Biochemist: The target is the PX domain of sorting nexin-4 from Komagataella pastoris: VYIRSKVSQPLKESDGQNFYISYLIETETNEPGLAKTKLKVRRRFSDSNFLYNCLANDFPTSIIPPLPNKQRLEYIKGDRFGEYFTTKRSIALNNFLNRISKHPLLKQAKIYHIFLEDSVNW

The starting nanobody, numbered sequentially along its chain, is: QVQLQESGGGLVQAGGSLRLSCAASERTSSIYLTGWFRQGPGKEREFAAAIYEIGGPTYYADSVKGRFTISRDNDKNTVYLQMNSLKPDDTAVYYCAASLRISPSRATRPSHYDYWGQGTQVTVSS

Predicted complex (target, then binder):
């Protein structure tokens, strides 16, 4: 049983008021809790922060794989859409998701499966 | 469609407690977030508390933090708001609301909730 995710293709998008970066997340899996063996969604980095918080709340005795916290010293006003920033976040998100997939308890979390699968209600 | 019914409101003296209940007509996989909002006399509807259906953090308005506790009983499809140390300023109609969307940064916004109950009156006398 496996879950393998690849994060790529940062894309600048708008929610009508603000611009943000979304990332393509493609997942290949044979995990029985997921509806398909190949999954495709777009997520913002803040969606992964939410996933982290859900896992931390639901699994308080587990060590949750880290994500970079908020702004690091390298934040530069106006450059949060640049290739350096988006590449760094793509890598961090990729590592985060694939570390969850190897954790015996976290890989079964419902919110993690919804994160990978649901494009309609996220 | 989801129907929400609040109960547990009433009249209580300052310092007292009440527990509000919000029962959903049925549990569905499409509800991700349940919240409580309140509207005092002559005021705008304001956020009080919210809880996610499956795991995740709970949220509280600063005005109620430490006094109110939101909880969920999955077997009964019911969300509770335990209100302790009530003050006259807590007097309001309390509304239960449910969201069909995961809205991580928007749990406190009424516009992000898709279904609303009819409200239950809470009156705190001095």
């Amino acid at each position: 049983v496996y879950i393998r995710s690849k994060v790529s293709q940062p894309l600048k998008e708008s929610d009508g008021q603000n611009f943000y970066i979304s990332y393509l997340i493609e997942t290949e899996t044979n995990e029985p809790g997921l509806a398909k063996t190949k999954l495709k969604v777009r997520r913002r980095f803040s969606d992964s922060n939410f996933l982290y918080n859900c896992l931390a709340n639901d699994f308080p005795t587990s060590i949750i794989p880290p994500l970079p916290n908020k702004q690091r010293l390298e934040y530069i006003k106006g450059d949060r859409f640049g290739e350096y920033f988006t590449t760094k976040r793509s890598i961090a998100l990729n590592n985060f998701l694939n570390r969850i997939s190897k954790h015996p308890l976290l890989k079964q979390a419902k919110i993690y499966h919804i994160f990978l699968e649901d494009s309609v209600n996220w | 469609q989801v129907q929400l019914q609040e109960s547990g409101g009433g009249l209580v003296q300052a310092g007292g407690s009440l527990r509000l209940s919000c029962a959903a007509s049925e549990r569905t996989s499409s509800i991700y977030l349940t919240g409580w909002f309140r509207q005092g006399p002559g005021k705008e509807r304001e956020f009080a508390a919210a809880i996610y259906e499956i795991g995740g953090p709970t949220y509280y308005a600063d005005s109620v933090k430490g006094r109110f506790t939101i909880s969920r009983d999955n077997d009964k499809n019911t969300v509770y708001l335990q209100m302790n140390s009530l003050k006259p300023d807590d007097t309001a109609v309390y509304y239960c609301a449910a969201s069909l969307r995961i809205s991580p940064s928007r749990a406190t916004r009424p516009s992000h909730y898709d279904y609303w109950g009819q409200g239950t009156q809470v009156t705190v006398s001095s």

Structural biologist: All structures and binding effects here are computed, not measured.

Biochemist: What does I102F do in the nanobody's CDR3?

Structural biologist: It is predicted to impair binding. I102 rests against the target's F50 and W122 and makes a backbone-to-backbone hydrogen bond with its N121. With phenylalanine, the nanobody cannot be placed reliably. Both side chains are hydrophobic, so the ring's size or shape is the likely problem.

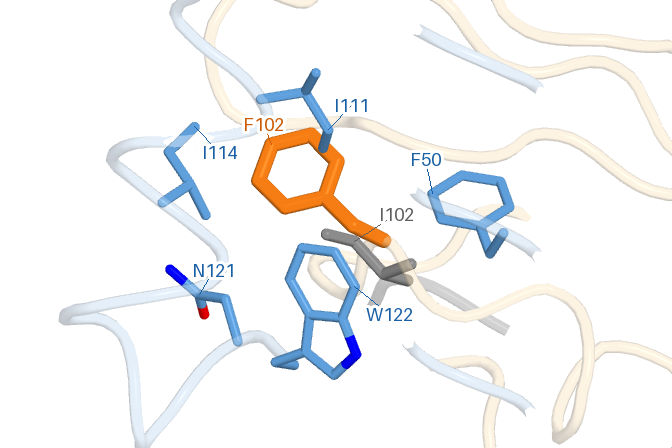
I102F is shown with the old side chain gray, the new one orange, and target residues F50, I111, I114, N121 and W122 blue. Only one of the repeated predictions is pictured each time, with dashes for its possible hydrogen bonds; the text goes by what most predictions agree on, which may be fewer bonds.

Biochemist: And G56F, in CDR2?

Structural biologist: Computed binding goes down. The backbone of G56 hydrogen-bonds to the target's N57 and D58, whereas the candidate has no dependable bound structure. A bulky side chain may prevent that close approach or change the bend of the loop.

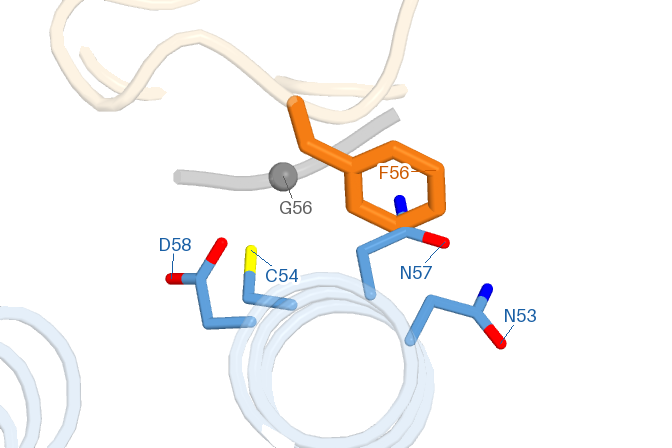
G56F is laid onto the parent's pose beside target residues N53, C54, N57 and D58.

Biochemist: How does G56L/P104F/R106Y fare?

Structural biologist: It is disfavored by the calculation. Besides replacing that glycine, it changes two CDR3 residues: P104, which lies against target F50, and R106, which grazes target D15. The resulting complex is too uncertain to interpret. Losing glycine again is suspicious, but any of the three mutations could be responsible.

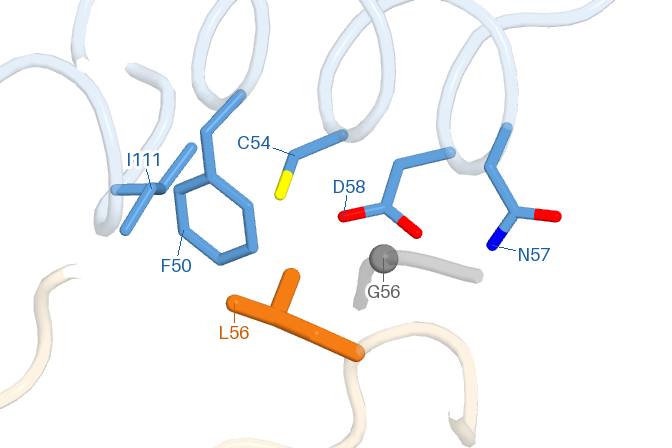
G56L is shown with target residues F50, C54, N57, D58 and I111.

Biochemist: What about Y59F, in CDR2?

Structural biologist: Predicted binding is essentially unchanged, so the starting design remains the parent. Y59 only brushes target F50, and phenylalanine makes no lasting contact. The tyrosine hydroxyl appears to matter little at this edge of the interface.

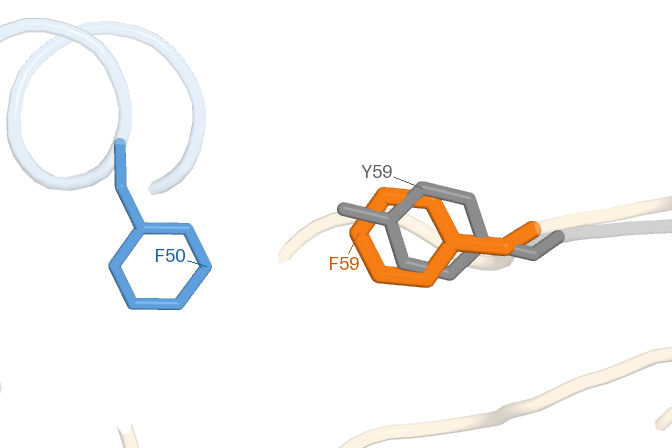
Y59F is shown with target residue F50.

Biochemist: What happens with Y32H/I102Q/R106P?

Structural biologist: Predicted binding is reduced, and no clear binding mode emerges. In the parent, Y32 of CDR1 leans on target N121, I102 supplies hydrophobic contact, and R106 is peripheral. Putting a polar glutamine against the target's aromatic F50 and W122 could be costly, and proline could distort CDR3, but these effects cannot be separated from that of the histidine.

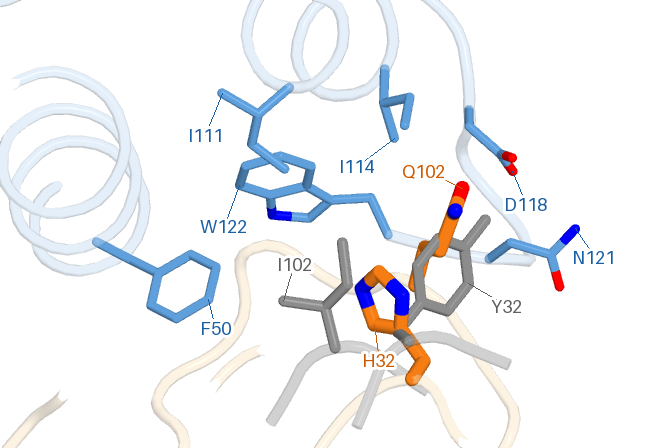
I102Q and Y32H are shown with target residues including F50, D118, N121 and W122.

Biochemist: What does Y52P do to CDR2?

Structural biologist: Computed binding stays about level, and the mutation is not kept. Tyrosine sits against target F50, which proline scarcely reaches. CDR3 adjusts too: I102 trades its packing against target F50 for N121, and the nanobody's S103 settles against target W122. These new contacts may offset the losses.

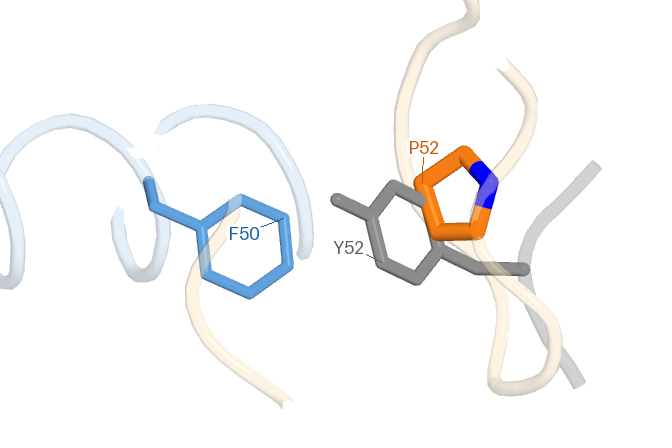
Y52P is shown beside target residue F50.

Biochemist: And Y32R, in CDR1?

Structural biologist: Predicted binding is greatly improved, and this candidate becomes the parent. Where tyrosine lies against target N121, arginine forms a salt bridge with target D118. In CDR3, R101 now meets target N121, and S103 hydrogen-bonds to the backbone of target W122. The gain plausibly combines the pairing of opposite charges with a better seated CDR3.

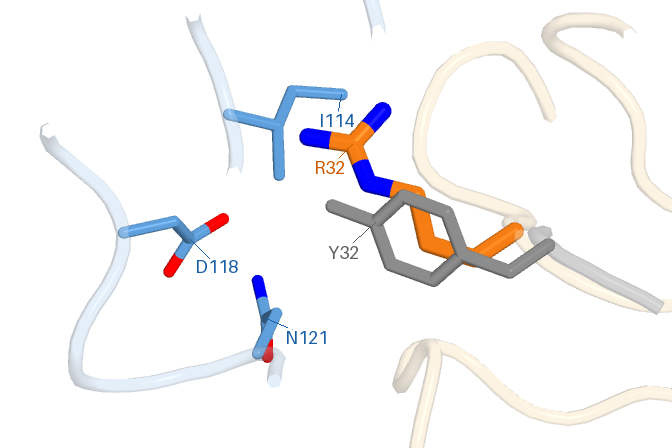
Y32R is shown with target residues I114, D118 and N121.

Biochemist: How does I102V compare with this parent?

Structural biologist: The calculation has no real preference, so isoleucine stays. Valine preserves the contacts with target F50 and W122 and the backbone hydrogen bond with target N121. It is one carbon smaller but likewise branched and hydrophobic, which seems to suit this spot better than phenylalanine's ring.

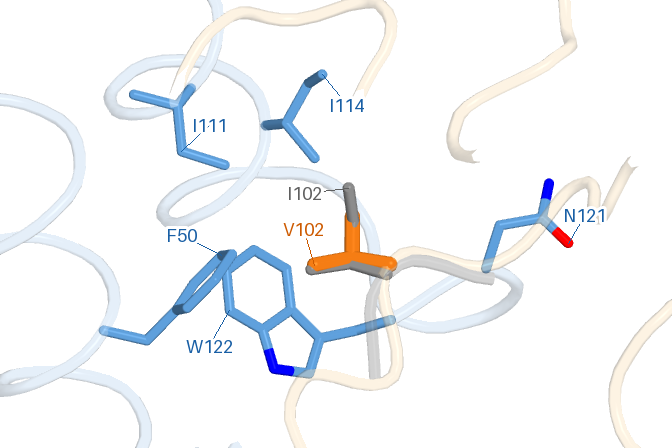
I102V is shown among target residues F50, I111, I114, N121 and W122.

Biochemist: What about S103G, next door?

Structural biologist: It is favored by the calculation and is carried forward. The serine's hydrogen bond to the backbone of target W122 disappears, leaving glycine in only glancing contact, so the contacts do not explain the gain. Glycine might let the loop relax, but that is conjecture.

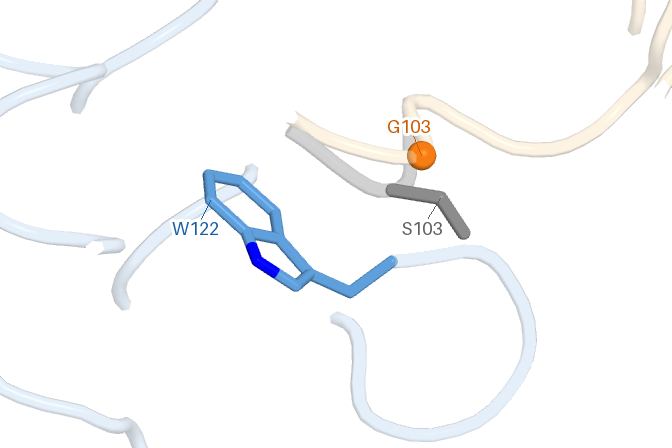
S103G is shown with target residue W122.

Biochemist: What comes of P57I/G103S/H112M?

Structural biologist: Computed binding goes up, making this the parent, with serine back at 103. In CDR2, P57 by now lies against target C54, while isoleucine reaches target F50 and N53. The backbone hydrogen bonds from G56 to target N57 and D58 give way to one from the nanobody's G55 to N57. In CDR3, S103 recovers its bond to target W122, and R109 gains a salt bridge with target D15 and a hydrogen bond to its backbone. The nanobody's R32 loses packing against target I114.

Neither histidine nor methionine at 112 holds a contact with the target. That makes isoleucine's hydrophobic contact an attractive explanation, but no candidate isolates it.

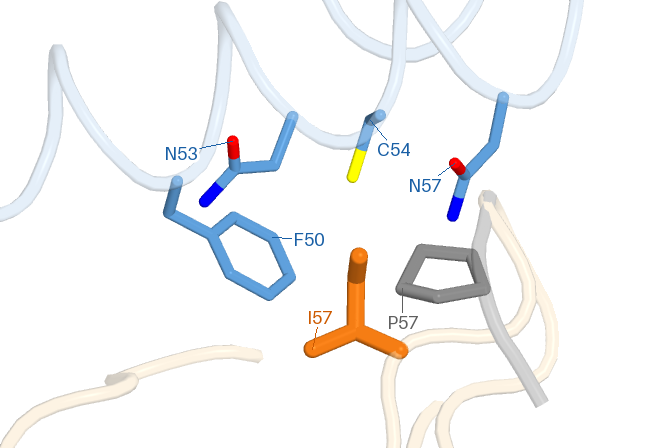
P57I is shown with target residues F50, N53, C54 and N57.

Biochemist: How does I102E fare?

Structural biologist: Predicted binding is sharply reduced. In this parent, I102 nestles against the target's F50, I114 and W122 while keeping its backbone bond with N121. Glutamate leaves no trustworthy arrangement of the complex. Burying a carboxylate in this hydrophobic patch would strip away its water with little compensation, which probably explains the drop.

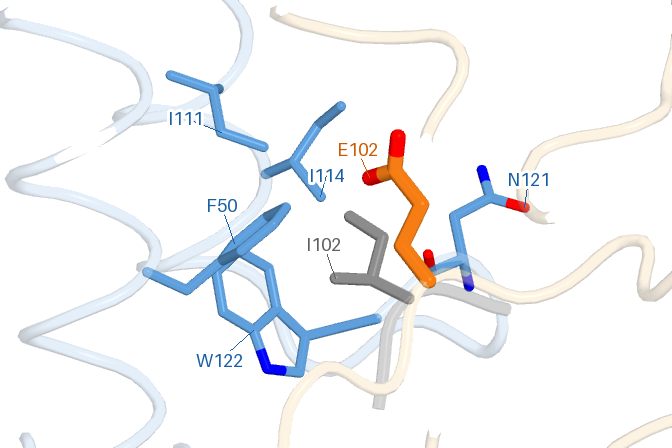
I102E is shown among target residues F50, I111, I114, N121 and W122.

Biochemist: And Y52A, back in CDR2?

Structural biologist: The calculation disfavors it. Alanine still touches target F50, though a methyl group offers less surface than a ring. Size alone is an incomplete explanation, because proline is tolerated here in the starting design. That tolerance may depend on the accompanying CDR3 adjustment or on the different parent.

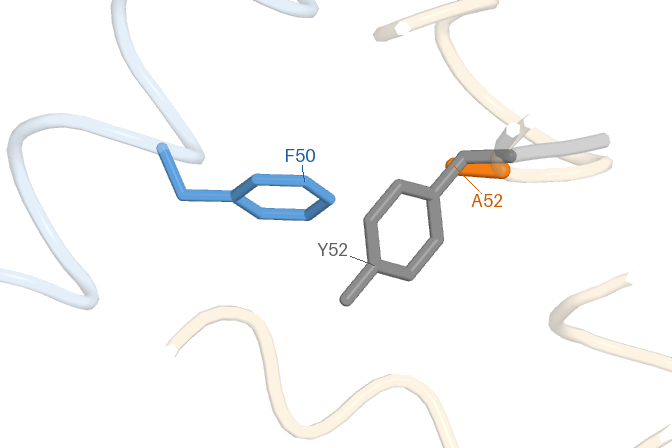
Y52A is shown beside target residue F50.

Biochemist: What does R32L do?

Structural biologist: It is predicted to impair binding. In this parent, R32 is modelled near the target's positively charged K110 rather than bridging to D118, so removing its charge might look helpful. Yet leucine finds no stable contact, and the nanobody's R109 loses its hydrogen bond to the backbone of target D15. Arginine may help position the whole binder, although its local contacts do not show how.

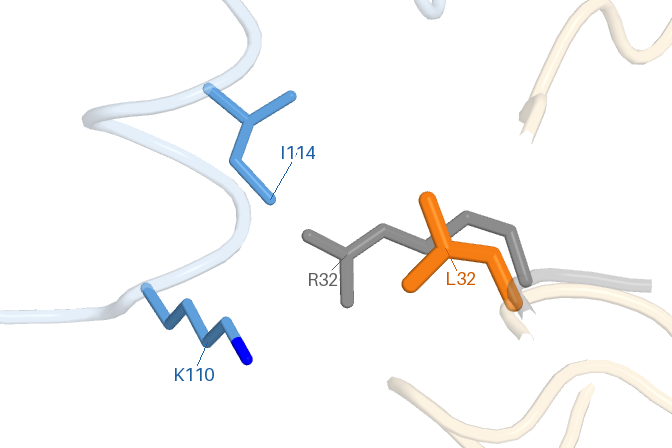
R32L is shown with target residues K110 and I114.

Biochemist: What about Y52F/L100R/M112F?

Structural biologist: Computed binding goes down. Little changes at the mutated sites: residue 52 still rests on target F50, residue 100 in CDR3 still skims target N121, and residue 112 still has no persistent partner. Elsewhere, target W122 loses both its hydrogen bond from the nanobody's S103 and its packing with P104. An indirect disturbance of CDR3 seems plausible, but it cannot be assigned to one mutation.

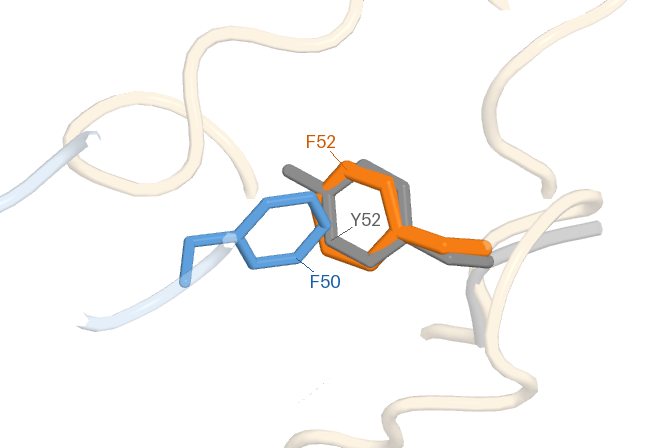
Y52F is shown beside target residue F50.

Biochemist: And S111G, in CDR3?

Structural biologist: Predicted binding is about the same, and the parent is retained. Neither residue consistently touches the target. The nanobody's R109 loses its hydrogen bond to the backbone of target D15, which suggests that this bond is dispensable and does not by itself explain the R32L result.

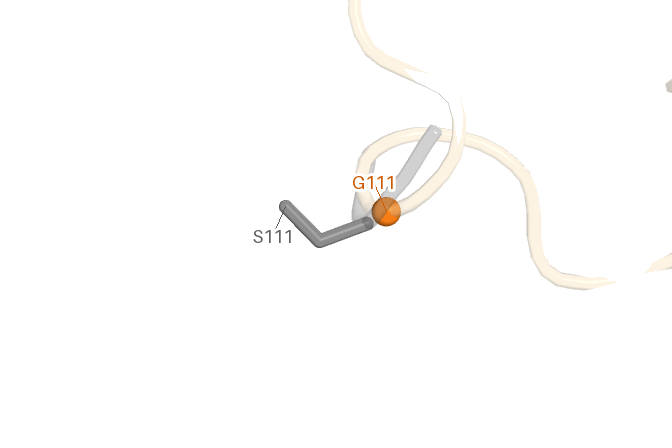
S111G is shown with no target residue close enough to be drawn.

Biochemist: What happens with R32Y/Y52F/I57F?

Structural biologist: It is strongly disfavored by the calculation, with no reliable placement on the target. It removes the arginine near target K110 and alters both CDR2 side chains that meet target F50. Reversing the earlier Y32R gain probably contributes, and a ring at 57 might crowd target F50 and N53, but the individual costs are unresolved.

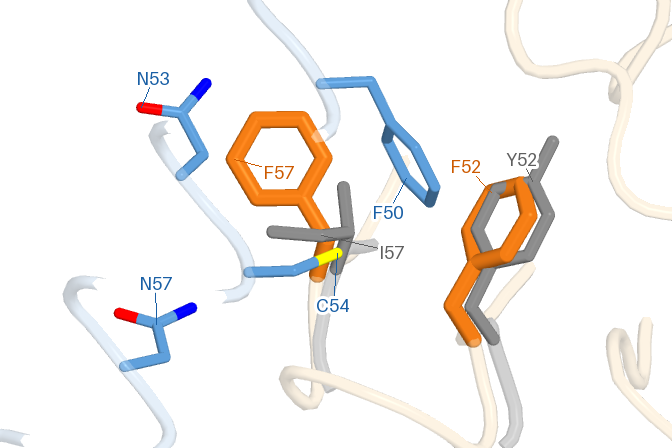
I57F and Y52F are shown with target residues F50, N53, C54 and N57.

Biochemist: Which design comes out best overall?

Structural biologist: The one carrying Y32R/P57I/H112M, whose predicted binding is greatly improved over the start and whose interface is modelled with confidence: QVQLQESGGGLVQAGGSLRLSCAASERTSSIRLTGWFRQGPGKEREFAAAIYEIGGITYYADSVKGRFTISRDNDKNTVYLQMNSLKPDDTAVYYCAASLRISPSRATRPSMYDYWGQGTQVTVSS

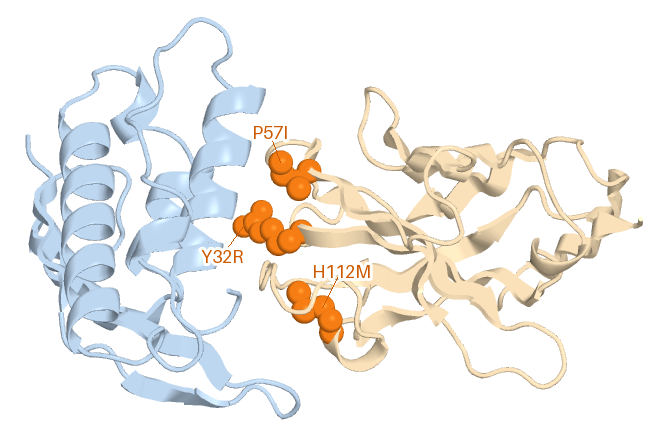
The whole final complex is shown with the target pale blue, the binder pale orange, and side chains that differ from the start as orange spheres.

Biochemist: So what does this target want from a binder?

Structural biologist: The predictions favor hydrophobic cover for target F50, supplied by the nanobody's Y52, I57, I102 and P104, with the latter two also reaching target W122. Position 102 prefers a compact, branched hydrophobic residue, isoleucine or valine. Arginine at 32 gives the clearest single gain and outperforms tyrosine and leucine, although its modelled partner varies. Tyrosine is preferred to alanine at 52, while I57 and M112 are supported only as part of a combined change.

Polar contacts surround this core: the nanobody's G55 and I102 use their backbones to bond with target N57 and N121, respectively, and its R109 pairs with target D15. Binder positions 59, 103 and 111 tolerate the substitutions tried.

The predictions argue against a negative charge or a large ring at 102 and, at least in the starting design, against bulk at 56. They also favor caution with changes that draw CDR3 away from target W122, even when the mutated residues keep their own contacts.